Designing a minibinder against a putative anti-sigma regulatory factor

The target was a putative anti-sigma regulatory factor, a serine/threonine protein kinase, or possibly one domain of it. Its site spanned helices, strands and loops, mixing nonpolar and charged side chains.

Target sequence: MPTGSASESPHLAPAGFRHDAFVYTDDDDFVRQAVTYVHDGLAAGETVVAVLPEVRNSLLRKELDGVADQVVFLDMTQLGRNPARIIPLWRTLLDQAPDIPLRGLGEPAYPGRTPSELAEAALHELLLDVAFEHTSPFHLRCPYSASLPIRPAEVHVSAAGPARTAAERVFRTPLAAVPAQARQREFGRDDLTEVRYEVNTAAKELGMPAGRIEDIELALHEICTNSVRFGGGQGRLSWWTADGNLVCDVADGGRIDDLLVGRVLPPADGLGGRGVWLAHQLCDLVQIRSGDTGTQVRLHTRLR

Starting binder, 80 residues: MEDREERFDRRLDRLAKRFKKRVDNPEDKRYVSRLVEAFREYFPLVLQVATEDDTEELVDEFVSAVDEFIEHELEERREL

All structures and binding outcomes here were computed predictions, not experimental measurements. Each step made replacements in the baseline, the best binder so far.

1. For predicted binding, Ala65Tyr/Arg77Tyr was highly beneficial, and it became the baseline. In binder helix 3, Ala65 had only grazed target Leu265, whereas tyrosine packed against Leu265 and Ala268 and hydrogen-bonded to the Pro266 backbone. Binder position 77 traded a hydrogen bond to target His221 for packing. Filling space beside the target loop probably helped, though neither replacement was tested alone.

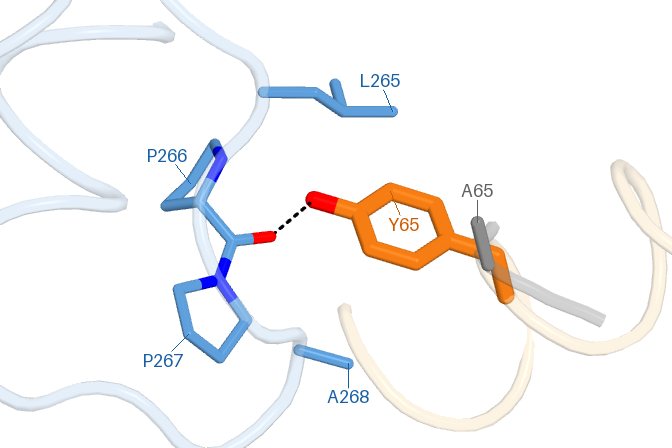
Ala65Tyr beside target Leu265, Pro266 and Ala268, with the old side chain gray, the new one orange and target residues blue. Only one of the repeated predictions is pictured each time, with dashes for its possible hydrogen bonds; the text counts only contacts that most of the models share.

2. The predicted outcome for Leu35Val/Tyr42Glu, against the baseline, was a loss. In binder helix 2, the shorter Val35 still reached target Leu278 but not Leu218. Binder position 42 gave up packing against target Trp277 and Gln281 for a salt bridge with Arg85, which apparently could not repay the lost packing.

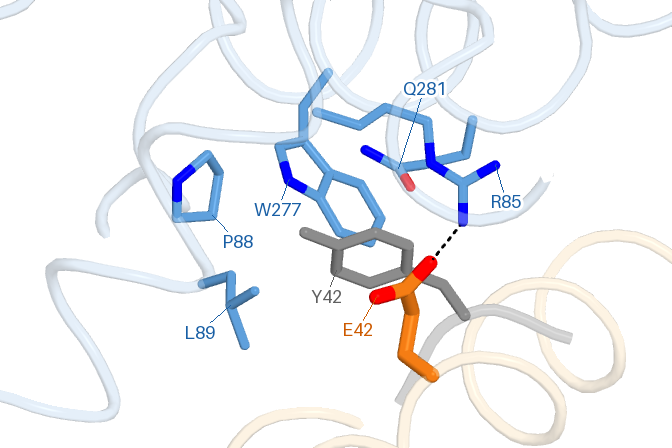
Tyr42Glu with target Arg85, Trp277 and Gln281.

3. According to the prediction, Tyr31Phe/Tyr42Phe made the binder better at holding the target, and both replacements were kept. In helix 2, Phe31 lost a hydrogen bond to target Glu222 but lay against Leu218 and His221. Binder Phe42 left target Gln281, kept Trp277 and gained Pro88, Leu89 and Leu265. Such nonpolar surroundings plausibly suited a ring without a hydroxyl.

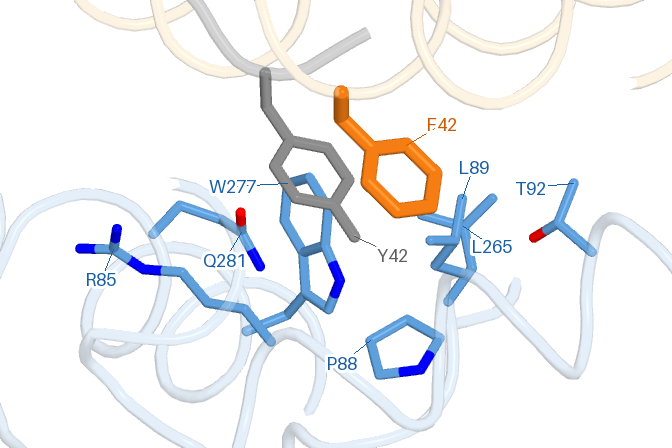
Tyr42Phe among target Pro88, Leu89, Leu265 and Trp277.

4. Under Tyr65Arg/Phe69Tyr/Leu80Met, predicted binding was far worse. Binder Tyr65 had gripped the target loop around Leu265, its helix 3 neighbor Phe69 had contacted target Ala268, Arg274, Trp277 and Leu278, and the binder's terminal Leu80 had touched target Thr225. The variant could not be placed reliably, so disruption of the aromatic pair remained only a possible explanation.

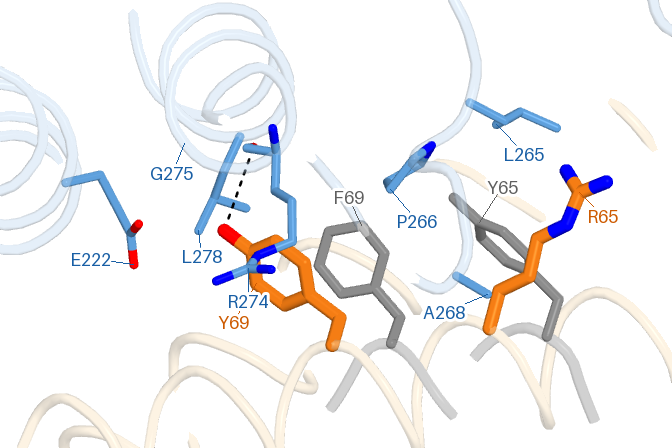
Phe69Tyr and Tyr65Arg with target Leu265, Ala268, Arg274 and Leu278.

5. As far as modelled binding went, Phe31Trp/Gln48Lys/His72Ala was neutral, and the baseline stood. Binder Trp31 kept target Leu218 and His221 and added Arg196, while Lys48, in helix 2, settled against target Leu74. In helix 3, Ala72 largely lost the histidine's contacts with target Ala268, Asp269 and Arg274. These changes may have cancelled, or each may have mattered little.

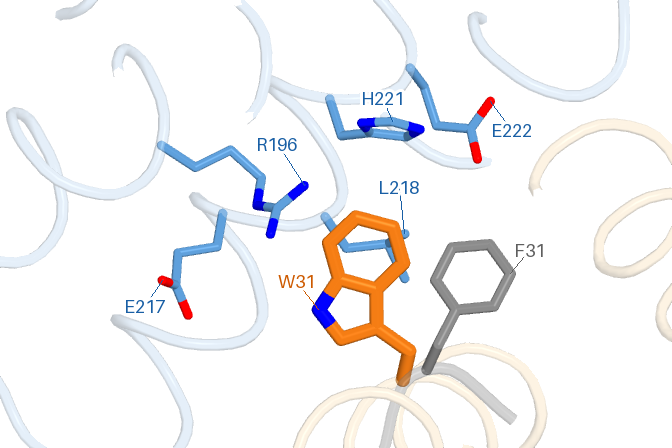
Phe31Trp near target Arg196, Leu218 and His221.

6. Relative to the baseline, Val46Pro/Glu68Thr/His72Ala produced a loss in computed binding. In helix 2, position 46 kept target Thr92 but exchanged Leu93 for Gln96. In helix 3, Thr68 removed a negative charge near target Asp269, and Ala72 again shed contacts. Proline lacks the backbone hydrogen that helices rely on, making it a plausible culprit.

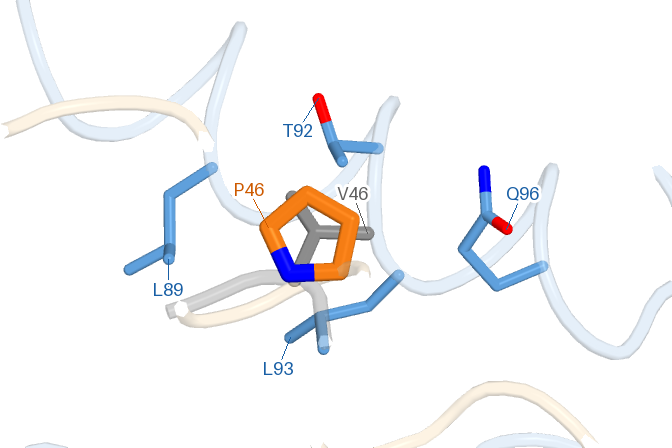
Val46Pro facing target Thr92, Leu93 and Gln96.

7. Val46Ala/Phe62Tyr was predicted to loosen the binder's hold. The smaller Ala46 kept target Thr92 but lost Leu93. In helix 3, Phe62 had rested against target Thr92 and Gln96, whereas tyrosine hydrogen-bonded to Gln96 instead. Both replacements reduced packing on the same target helix, so either could have been responsible.

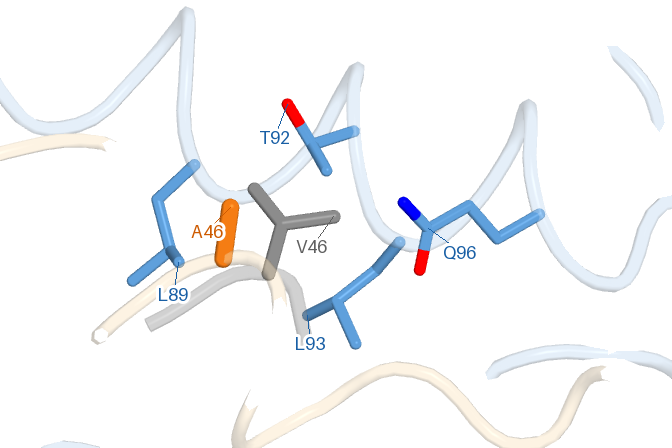
Val46Ala with target Leu89, Thr92 and Leu93.

8. With Val46Ala/Glu76Asp, modelled binding was worse. Binder Ala46 again lost target Leu93, although its backbone hydrogen-bonded to Gln96, and binder Phe42 slipped away from target Leu89 and Leu265. In helix 3, Asp76 preserved salt bridges to target Arg229 and Arg274 but no longer packed against Arg229. Keeping the charge pairs was apparently insufficient when packing thinned.

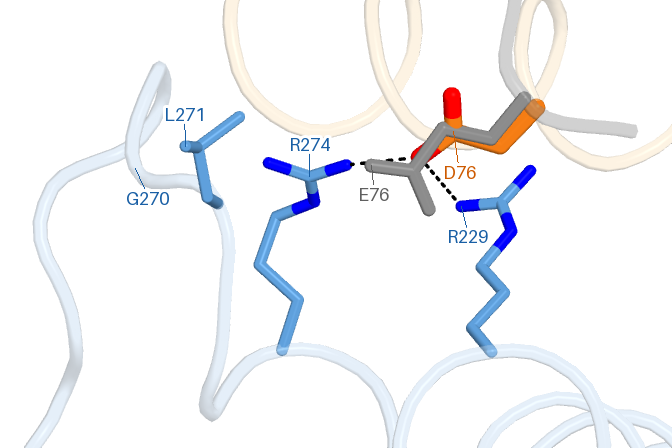
Glu76Asp beside target Arg229 and Arg274.

9. In terms of predicted binding, Phe31Ile/Phe42Leu was highly detrimental. Binder Ile31 merely brushed target Leu218, and binder Leu42 scarcely reached target Trp277, where both rings had been well packed. Since both new residues were hydrophobic, the result suggested that aromatic size and shape mattered at one or both positions.

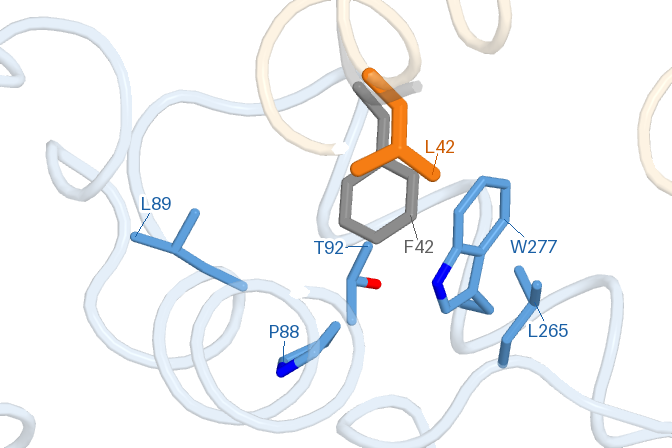
Phe42Leu among target Pro88, Leu89, Leu265 and Trp277.

10. The computed outcome for Arg30Thr/Val46Pro was a loss against the baseline. In helix 2, Thr30 packed against target Glu214, which arginine had only skimmed. Binder Pro46, however, left target Thr92 and Leu93 for Gln96. This second setback with proline strengthened the suspicion against it without isolating its effect.

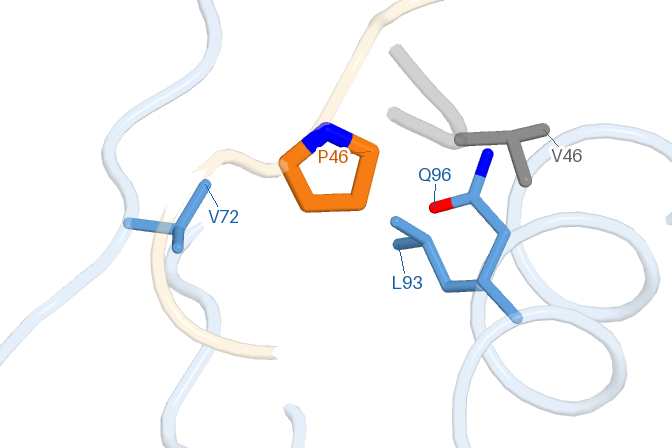
Val46Pro near target Val72, Leu93 and Gln96, with the old binder overlaid on the new pose.

11. In the prediction, Glu73Arg/Leu80Gln made the binder far worse at holding the target. Glu73, in helix 3, had formed a salt bridge with target Arg274 while lying near the like-charged Glu222. Arginine paired with Glu222 and abandoned Arg274, possibly a poor exchange. Binder position 80 also swapped packing against target Thr225 for a hydrogen bond to His221.

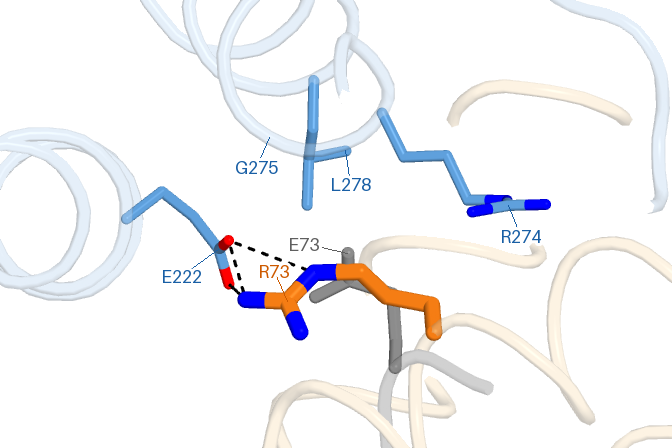
Glu73Arg with target Glu222 and Arg274.

12. Under Phe43Gly/Glu73Arg, computed binding was far worse. Binder Arg73 again engaged target Glu222 in place of Arg274. Glycine erased position 43's contact with target Leu265 and may have destabilized binder helix 2. Two large losses sharing the charge reversal suggested that the bridge to Arg274 was the more valuable one.

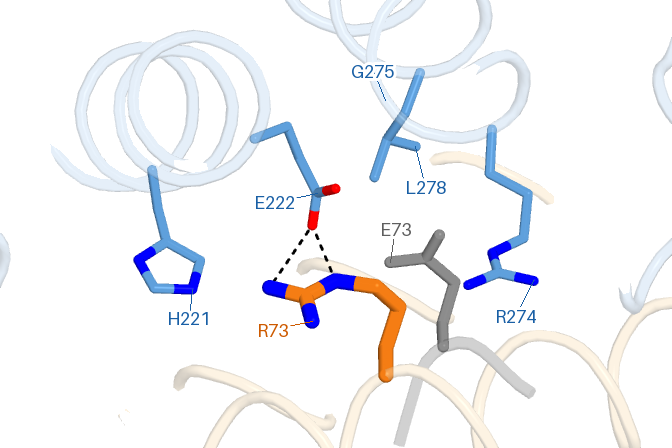
Glu73Arg near target His221, Glu222 and Arg274.

13. As far as predicted binding went, Phe62Leu/Glu68Asp was strongly detrimental. Binder Leu62 lost target Thr92 and Gln96 and found no lasting partner. Binder Asp68 left target Ala268 and only grazed Arg274. Although chemically conservative, both replacements shortened side chains, perhaps leaving helix 3 poorly supported.

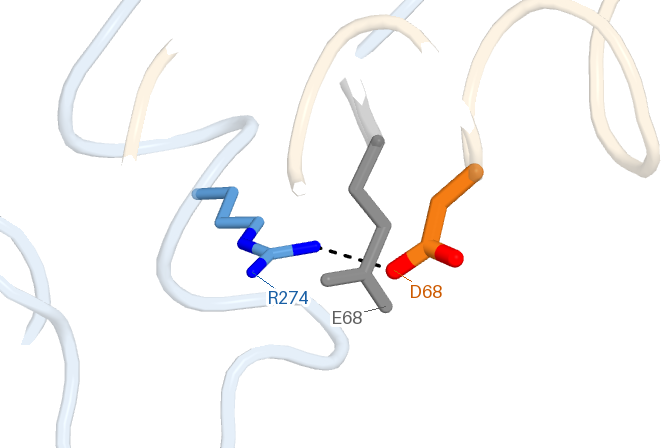
Glu68Asp and target Arg274, with the old binder overlaid on the new pose.

14. The predicted outcome for Leu45Ala/Val49Ala/Glu68Thr was a gain, giving a new baseline. In helix 2, Ala45 kept target Leu79 and added Leu74, while Ala49 retained the target's Val49, Val72 and Leu93. Binder Gln48 gained packing against target Leu74 and a hydrogen bond to the Phe73 backbone, suggesting that smaller neighbors let the helix approach the strand. Binder Thr68 packed against target Ala268 and Asp269 without the former charge repulsion, though it had also appeared in the loss at step 6.

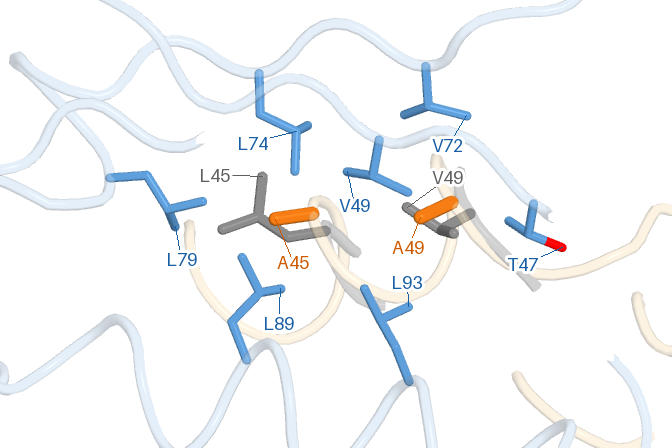
Val49Ala and Leu45Ala facing target Val49, Val72, Leu74, Leu79 and Leu93.

15. According to the prediction, Glu41Phe/Gln48Lys left the binder's hold about the same, and it was not kept. Position 41, in helix 2, remained at the fringe of target Leu79. Binder Lys48 preserved glutamine's contacts with target Phe73 and Leu74 and added Val72, so the interface changed little.

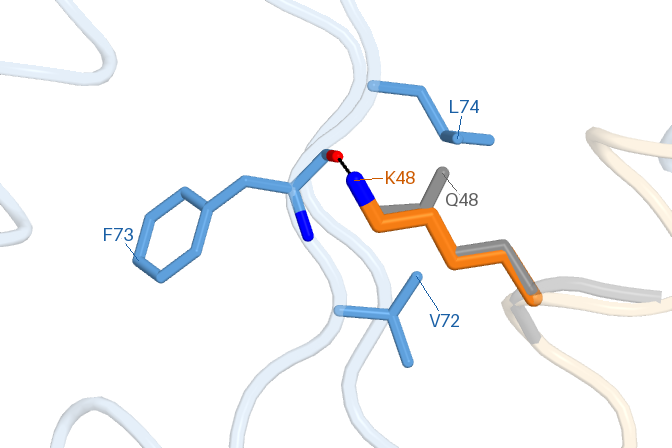
Gln48Lys beside target Val72, Phe73 and Leu74.

16. Under Glu27Val/Gln48Lys, modelled binding was essentially unaffected, and the baseline stood. Valine removed a salt bridge between binder helix 2 and target Arg196. Binder Lys48 kept the hydrogen bond to the target's Phe73 backbone and packed against Val72 instead of Leu74. The lost bridge therefore seemed dispensable.

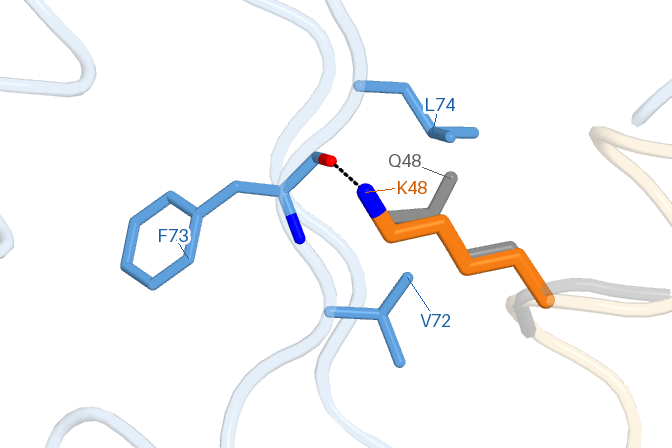
Gln48Lys along target Val72, Phe73 and Leu74.

The best design came from step 14 and carried Tyr31Phe/Tyr42Phe/Leu45Ala/Val49Ala/Ala65Tyr/Glu68Thr/Arg77Tyr. It was predicted to bind far better than the start, with a confidently modelled interface.

Final binder: MEDREERFDRRLDRLAKRFKKRVDNPEDKRFVSRLVEAFREFFPAVLQAATEDDTEELVDEFVSYVDTFIEHELEEYREL

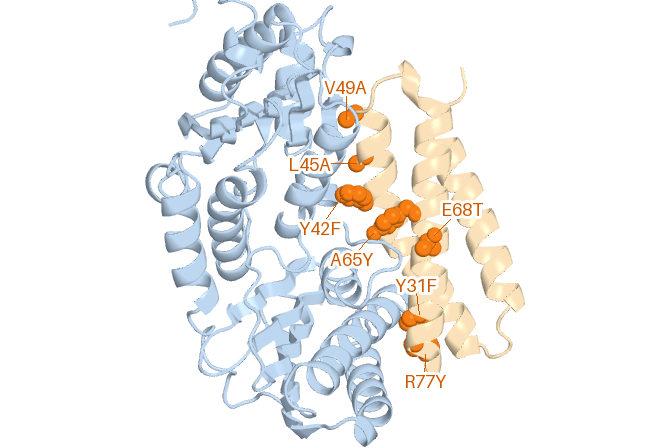
The final complex, with the target pale blue, the binder pale orange and side chains that differ from the start as orange spheres.

Because replacements always came in groups, the target's preferences at single positions remained inferences. On binder helix 2, the predictions favored an aromatic ring at 31 against target Leu218, phenylalanine at 42 among target Pro88, Leu89, Leu265 and Trp277, valine at 46 against target Thr92, and small side chains at 45 and 49. On helix 3, they favored phenylalanine at 62 and 69, tyrosine at 65 and 77, neutral threonine at 68 beside target Asp269, and glutamates at 73 and 76 facing the target's arginines. Binder positions 27, 41 and 48 appeared tolerant. The predictions disfavored proline or alanine at 46, a positive charge at 73, and trading well-packed rings for smaller or charged side chains.